# Mutations in a nanobody designed against a BrnT family toxin

The target is a bacterial BrnT family toxin.

Target sequence: MPYSYIFSWDSNKAIINERKHKVTFEIASQVFKDPNALTIFDDENSVDEERWITLGRVKPKGLLLVIHTYLEYNAEQSLIRIISARKATKRETNDYQGDLR

Starting nanobody, numbered sequentially rather than by an antibody scheme: QVQLVESGGGLVQAGGSLRLSCAASGSTRRLAIMGWYRQAPGKQRELVAAIAVPGRTNYADSVKGRFTISRGNAKNTVYLQMNSLSVEDTAVYYCAAGHIFSLGRPGRDEWYDYWGQGTQVTVSS

Backbone model:
């Protein structure tokens, strides 16, 4: 059975994020379909829970930076809670393209 | 920082099975990926299997269906279950771990910051 993700988020944070960044969490979840997405631990914001940063490409928005949690739910599924999402900066875009080499 | 200790290597007859363990200690919550590499005499080190934090795994084609990587309950231990072993699997097996991963490129050596000492696996015919 293929590995899959179950997505969740706080609805108020999703509304605030869309107003601020023009990115819905529905679209943000699609970064996890990018096989070239880069993921790293978000050390500065991992205080009460482990938070991660994923930089991935999503049509039509382009390259997005998503802050999220991760929890292994079972052998075939992980729970991902999306905390915030925005378009990548120019510097982050260069990092993404350089790591593809 | 992070220390990796492998165990479970040894001598096994062809067709047999072994299970390797890798225990990580230190600042392990920052690890995004853990994996197993192997190196046979005269060959370059090659990826065997990797497991990343979103629960994704990747396997070398030569081991698909025979080897399984898994993570222990504490998330700082990974296992490599090796079934249907053949002489071509003879190598030193190394545990590796890193702080960054990409699902499409799990075998890039520069993303593994930490390496174990290695454990010998020898498969006799």
């Amino acid at each position: 059975m293929p590995y899959s993700y179950i997505f969740s988020w706080d609805s108020n944070k999703a509304i605030i994020n869309e107003r601020k960044h023009k990115v819905t969490f529905e679209i943000a979840s699609q970064v996890f379909k990018d096989p070239n997405a880069l993921t790293i631990f978000d050390d500065e914001n991992s205080v009460d829970e482990e938070r991660w940063i994923t930089l991935g490409r999503v049509k039509p928005k382009g390259l997005l930076l998503v802050i999220h949690t991760y929890l292994e739910y079972n052998a075939e599924q992980s729970l991902i809670r999306i905390i915030s999402a925005r378009k990548a900066t120019k510097r982050e875009t260069n990092d993404y393209q350089g790591d593809l080499r | 920082q992070v220390q990796l200790v492998e165990s479970g290597g040894g001598l096994v007859q062809a067709g047999g099975s072994l299970r390797l363990s890798c225990a990580a200690s230190g600042s392990t919550r920052r690890l995004a990926i853990m994996g197993w590499y192997r190196q046979a005499p005269g060959k370059q080190r090659e990826l065997v299997a990797a497991i990343a934090v979103p629960g994704r795994t990747n396997y070398a084609d030569s081991v698909k269906g025979r080897f399984t990587i898994s993570r222990g309950n504490a998330k700082n231990t990974v296992y490599l279950q090796m079934n249907s072993l053949s002489v071509e699997d003879t190598a030193v097996y190394y545990c590796a771990a890193g702080h960054i991963f990409s699902l499409g490129r799990p075998g890039r050596d520069e993303w593994y910051d930490y390496w174990g000492q290695g454990t010998q696996v020898t498969v006799s015919s």

All structures and changes in binding are computed predictions, not laboratory measurements.

## Contacts across the three CDRs

The first mutant is R29->W + H99->Y + L103->Y. In the starting nanobody, R29 lies against target F41 and hydrogen-bonds to the target S46 backbone, H99 grazes target T39 to F41, and L103 contacts target P35 through packing and a backbone hydrogen bond. The mutant is predicted to bind worse, so the starting design remains the template, the best design so far and the basis for further mutations. No reliable binding mode emerges, and the loss cannot be assigned to one mutation.

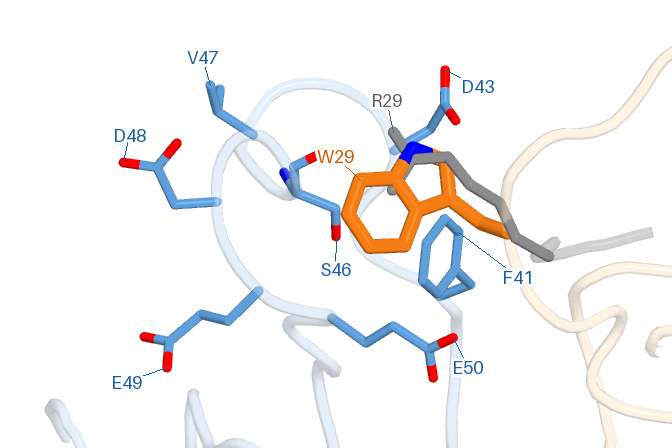
R29->W beside target F41, D43 and S46, with the old side chain gray, the new one orange and target residues blue. Here and below, any dashes link polar atoms that lie close in one sampled model; the text goes by what most predictions agree on, which may be fewer bonds.

V53->E + P54->M alters CDR2, where V53 rests on target W52 and Y70, and P54 meets target Y5 and Y70 while its backbone bonds to target Y3. Predicted affinity is lower. The mutant's placement is uncertain, but a charge against aromatic rings, or a longer side chain at 54, may fit poorly.

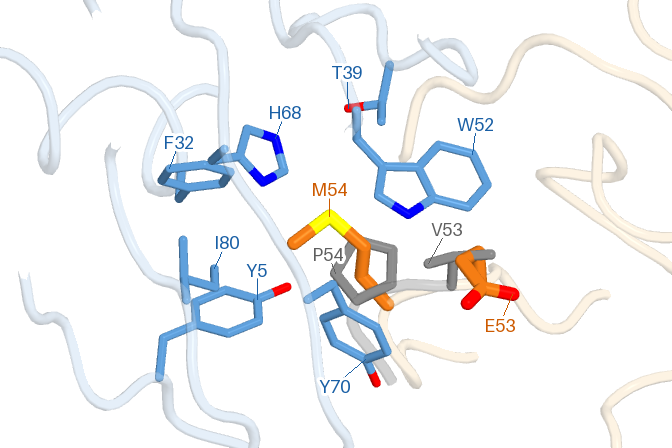
V53->E and P54->M with target Y5, W52 and Y70.

I100->R + F101->Y changes two CDR3 residues at target T39: I100 only brushes it, while F101 packs against it and pairs with its backbone. The pair is expected to enhance affinity and enters the template. Y101 keeps both contacts, and R100 reaches target I40. In CDR1, R30 trades target D43 for target E50 and W52, and R29 loses its hydrogen bond. The added packing may help, although neither mutation is tested alone.

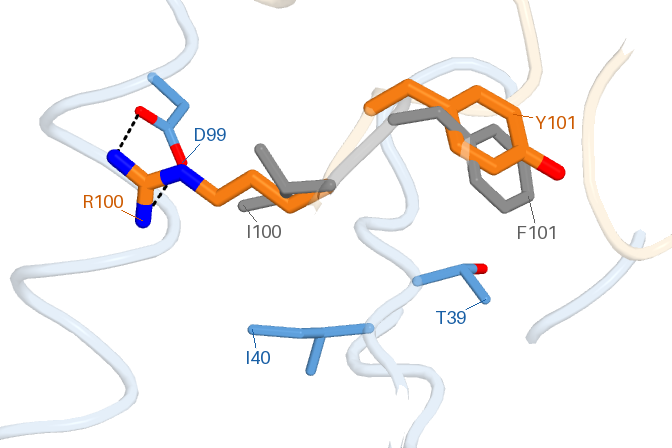
I100->R and F101->Y with target T39, I40 and D99.

W111->F shrinks a CDR3 ring that lies on target L38 and D99. This is predicted to stabilize the complex and is carried forward. F111 retains the contact with target L38, binder R29 and R30 regain their original partners, and binder P54 leaves target Y5. A smaller ring apparently suffices to cover the leucine and may let the loops settle more comfortably.

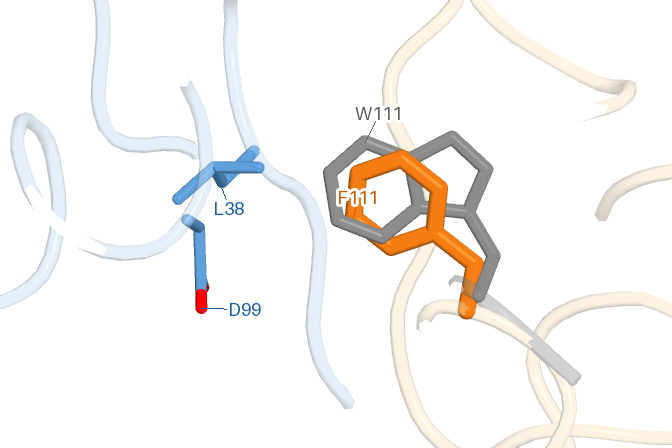
W111->F next to target L38 and D99.

S102->P + E110->D replaces a serine that hydrogen-bonds to the target P35 backbone and a glutamate in marginal contact with target D99. Predicted affinity is much lower, and the model cannot place the mutant reliably. Proline lacks the hydroxyl and constrains the backbone, making it the likelier cause, though its effect is not isolated.

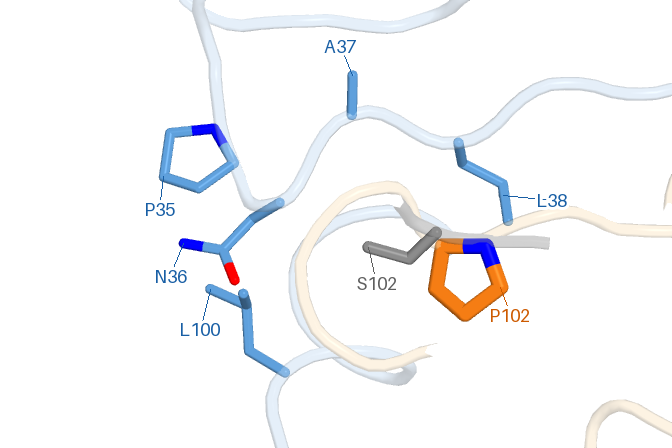
S102->P beside target P35, N36 and A37.

A32->M lengthens a small CDR1 side chain seated against target W52. On its own, it is predicted to destabilize the complex severely. There is no dependable structure to inspect, but the tryptophan probably leaves little room beyond a methyl group.

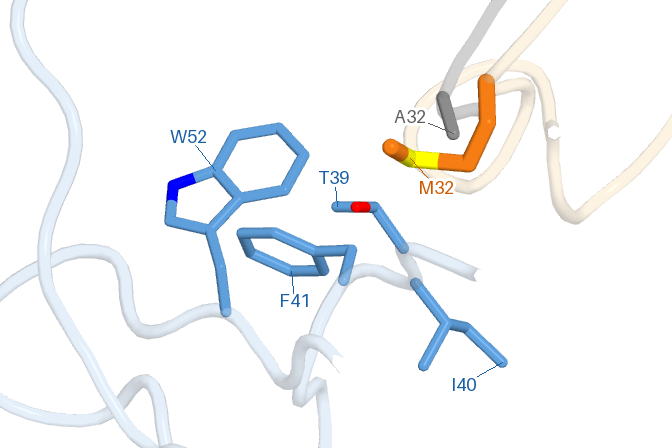
A32->M with target F41 and W52.

## CDR2 by the target's tyrosines and CDR3 by target P35

In R29->S + P54->G, the outgoing arginine contacts target F41 and S46, and the proline sits against target Y70, L71, E72 and S78. Predicted affinity is essentially unchanged, and the template stays as it is. S29 makes only glancing contact, whereas the G54 backbone hydrogen-bonds to target Y3 and S78, and binder R105 gains a bond to target N36. A loss in CDR1 may offset a gain in CDR2.

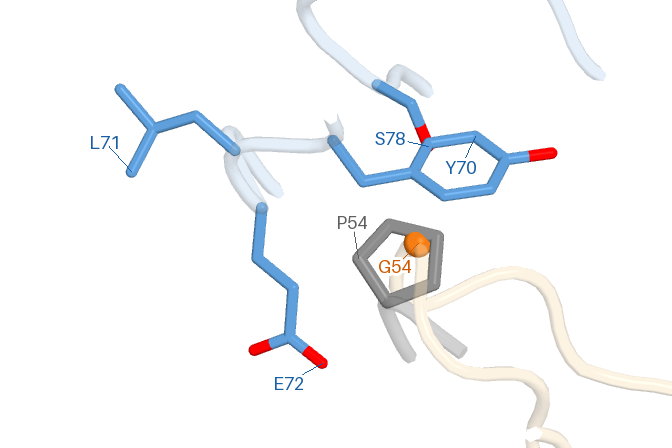
P54->G among target Y70, L71, E72 and S78.

The next mutant is L31->G + R56->S + R105->K. Binder L31 skims target W52, R56 rests on target Y3 and hydrogen-bonds to target Y5, and R105 bonds to the backbone of target D99 and L100 while packing against the latter. The combination is expected to reduce affinity sharply, and its binding mode is unresolved. Both arginine replacements sacrifice reach and hydrogen-bond donors, and glycine may loosen CDR1; any of these could contribute.

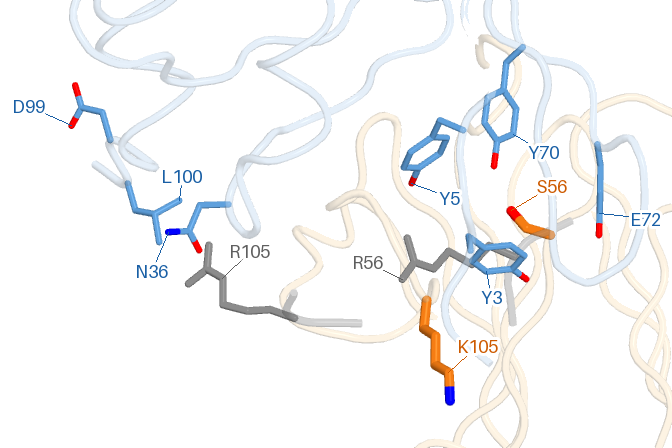
R56->S and R105->K with target Y3, Y5, D99 and L100.

L31->G + L103->F replaces two lightly engaged leucines, the first near target W52 and the second near target Y5, F32, P35 and A37. This mutant is predicted to bind far worse. F103 packs against target P35 and A37 and bonds to the latter's backbone, but binder R30 loses its salt bridge to target D43. Both mutants carrying G31 fare badly, suggesting, without proving, that L31 supports the shape of CDR1.

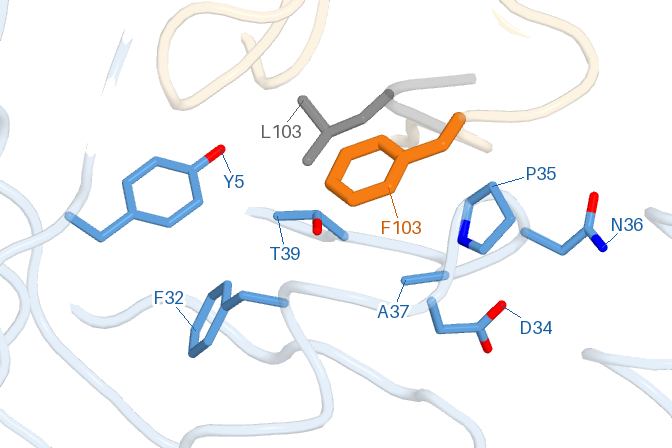
L103->F near target Y5, F32, P35 and A37.

G104->M adds a side chain to a CDR3 residue whose backbone hydrogen-bonds to that of target P35. The result is a large drop in predicted affinity, with no trustworthy arrangement of the complex. Methionine may be too bulky where the two loops approach so closely.

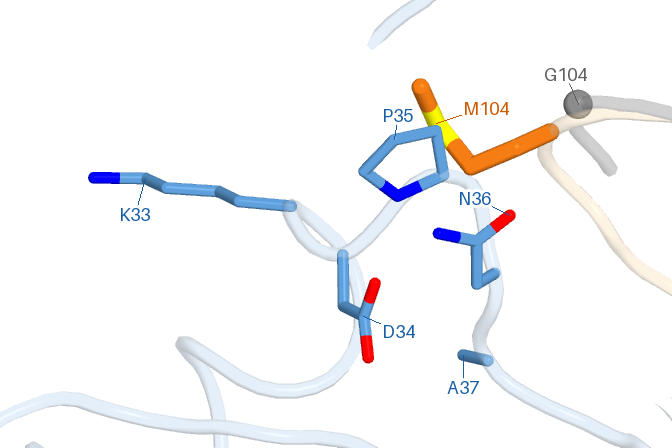
G104->M laid onto the template's pose, beside target D34, P35 and N36.

P54->G + D109->P again removes the proline lying against target Y70 to E72 and S78, and changes a CDR3 aspartate with no persistent target contact. Predicted affinity is higher, and both mutations join the template. The G54 backbone bonds to target Y3 and S78, and the binder R56 backbone also bonds to Y3. P109 makes no lasting contact but may stiffen CDR3. The difference from the earlier G54 mutant could reflect either this proline or the retained R29.

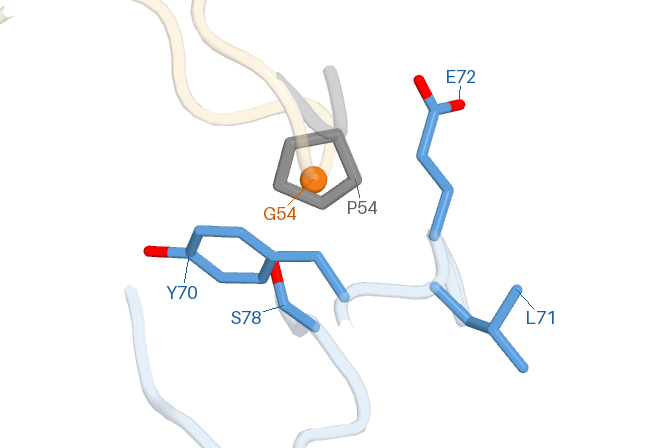
P54->G with target Y70, L71, E72 and S78.

## Around target F41

R30->Y + G55->K + H99->D replaces an arginine that lies on target F41 and forms a salt bridge with target D43. G55 only grazes target Y3, E72 and S78, as H99 does target T39 to F41. Together the mutations are predicted to destabilize the complex strongly. Y30 contacts target F41, E50 and W52, and K55 pairs with target E72, but binder R56, S102 and R108 lose hydrogen bonds. The new contacts may not repay the loss of the D43 salt bridge or the cost of a carboxylate near nonpolar residues.

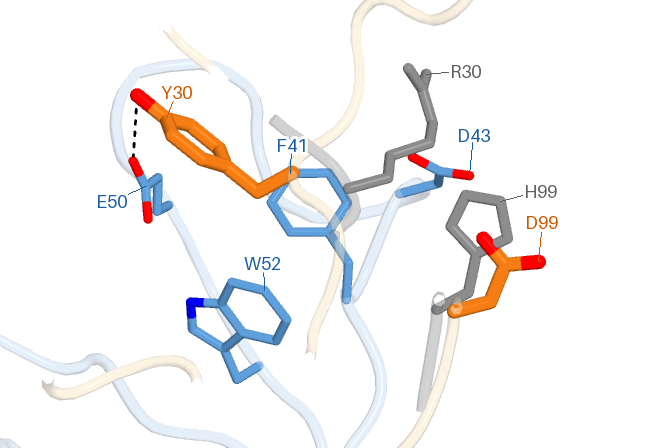
R30->Y and H99->D with target F41, D43, E50 and W52.

H99->L changes only the histidine at the edge of target T39, I40 and F41. It is expected to enhance affinity and is kept. Leucine touches these residues just as lightly, but binder L103 now packs against target P35 and binder R105 bonds to the target N36 backbone. The benefit may be indirect, with a compact nonpolar residue seating CDR3 better.

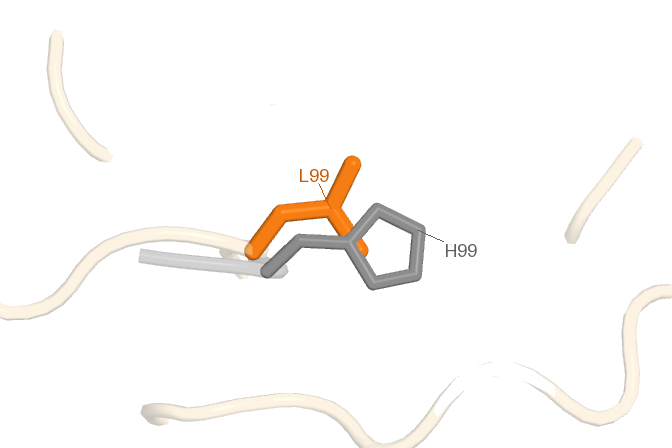
H99->L, with no target residue close enough to be drawn.

## The CDR3 tip and the edge of CDR2

Y101->R + S102->T + G104->S alters residues that hydrogen-bond to the target backbone at T39, A37 and P35, respectively; Y101 also packs against T39. Predicted affinity falls steeply. T102 meets target N36 and L38, and S104 adds hydrogen bonds, but binder R101 keeps only its backbone bond and F111 leaves target L38. Lost aromatic packing along this strand may outweigh the gains, which include a salt bridge from binder R71 to target E72.

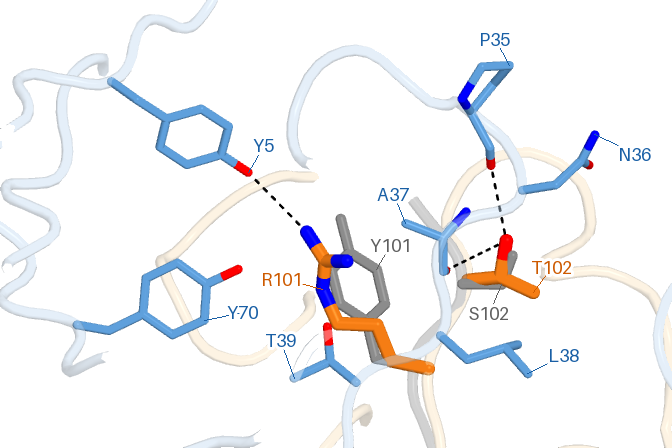
Y101->R and S102->T along target P35 to T39.

R56->E + G104->Y replaces the arginine at target Y3 and Y5 and the glycine paired with target P35. The mutant is predicted to bind much worse. E56 still contacts both tyrosines and bonds to target Y70. Y104 lies on target D34 and P35 without the backbone bond, and binder R105 loses contacts with target N36, D99 and L100. As with methionine, bulk at 104 probably displaces the loop, although the charge reversal may also matter.

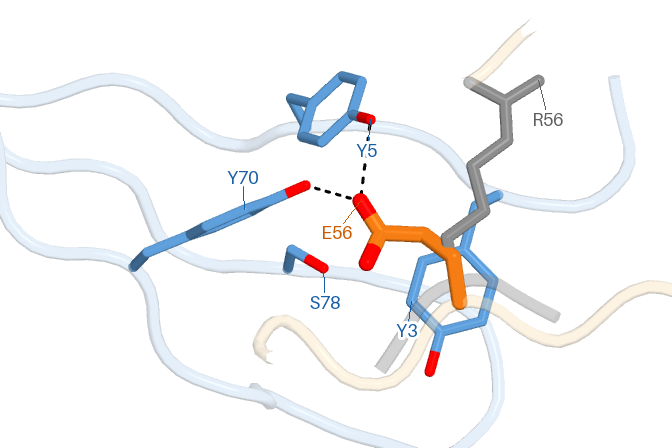
R56->E among target Y3, Y5, Y70 and S78.

In L103->Q + G104->S + P106->V, the leucine rests on target P35, the glycine bonds to its backbone, and the binder proline has no stable target partner. These mutations are predicted to stabilize the complex, and all three are adopted. Q103 keeps the packing and adds a backbone bond to target P35. S104 retains its backbone bond and adds bonds to target P35 and N36, while binder R56 loses its bond to target Y5. Serine seems small enough to extend the polar network, though it also appears in a much poorer mutant and cannot take sole credit.

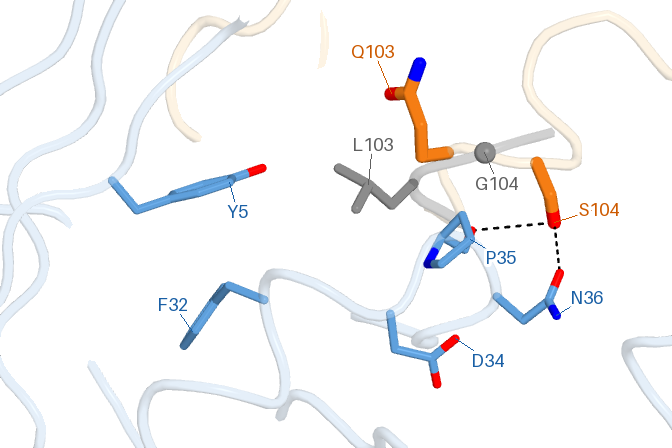
L103->Q and G104->S beside target D34, P35 and N36.

G55->D puts a charge on a CDR2 residue that brushes target Y3 and Y73 to A75. Predicted affinity is about the same, so the mutation is not retained. D55 packs against target Y73 and N74, a gain perhaps cancelled as binder R56 and R105 lose hydrogen bonds to target Y3 and L100, respectively.

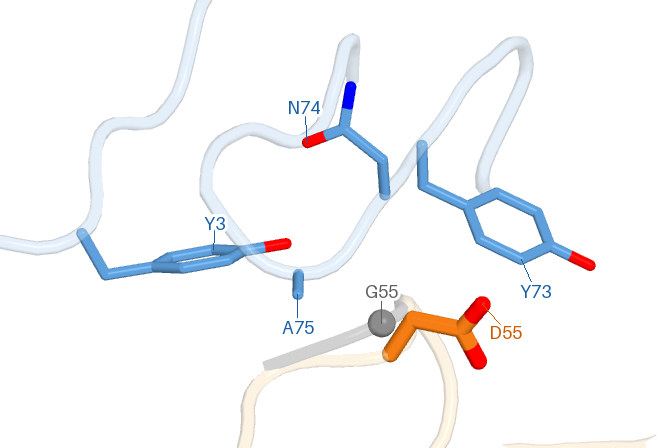
G55->D near target Y3, Y73, N74 and A75.

## The whole interface

The best design carries P54->G + H99->L + I100->R + F101->Y + L103->Q + G104->S + P106->V + D109->P + W111->F. It is predicted to bind far better than the starting nanobody, and its interface is modelled with confidence.

Final sequence: QVQLVESGGGLVQAGGSLRLSCAASGSTRRLAIMGWYRQAPGKQRELVAAIAVGGRTNYADSVKGRFTISRGNAKNTVYLQMNSLSVEDTAVYYCAAGLRYSQSRVGRPEFYDYWGQGTQVTVSS

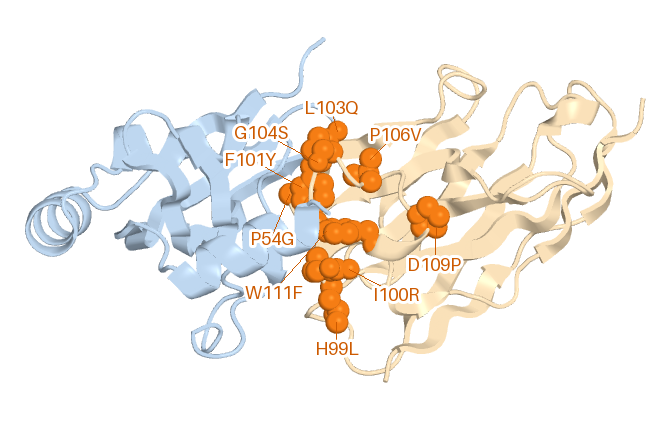
The final complex, with the target pale blue, the binder pale orange and side chains that differ from the start as orange spheres.

The predictions favor a CDR3 that follows the target backbone from P35 to T39, hydrogen-bonding through binder residues 101 to 104. The preferred combination has an aromatic ring at 101, serine at 102, glutamine at 103 and a small residue at 104. Around this core, binder R100 contacts target L38 and I40 and forms a salt bridge with target D99, while binder R105 holds the backbone of target D99 and L100. Single mutations support leucine at binder position 99 and phenylalanine at 111.

In CDR1, the favored design keeps R29 and R30 at target F41, the salt bridge to target D43, and a small A32 against target W52. In CDR2, it has nonpolar V53 on target W52 and Y70, with G54 and R56 bonding through their backbones to target Y3.

The clearest things to avoid are bulky side chains at binder positions 32 and 104. Combined mutants also argue, less directly, against glycine at 31, acidic residues at 53 or 99, proline at 102, and replacing the ring at 101 or the arginines at 30, 56 and 105. New contacts alone do not ensure higher predicted affinity, especially when they come at the expense of existing ones.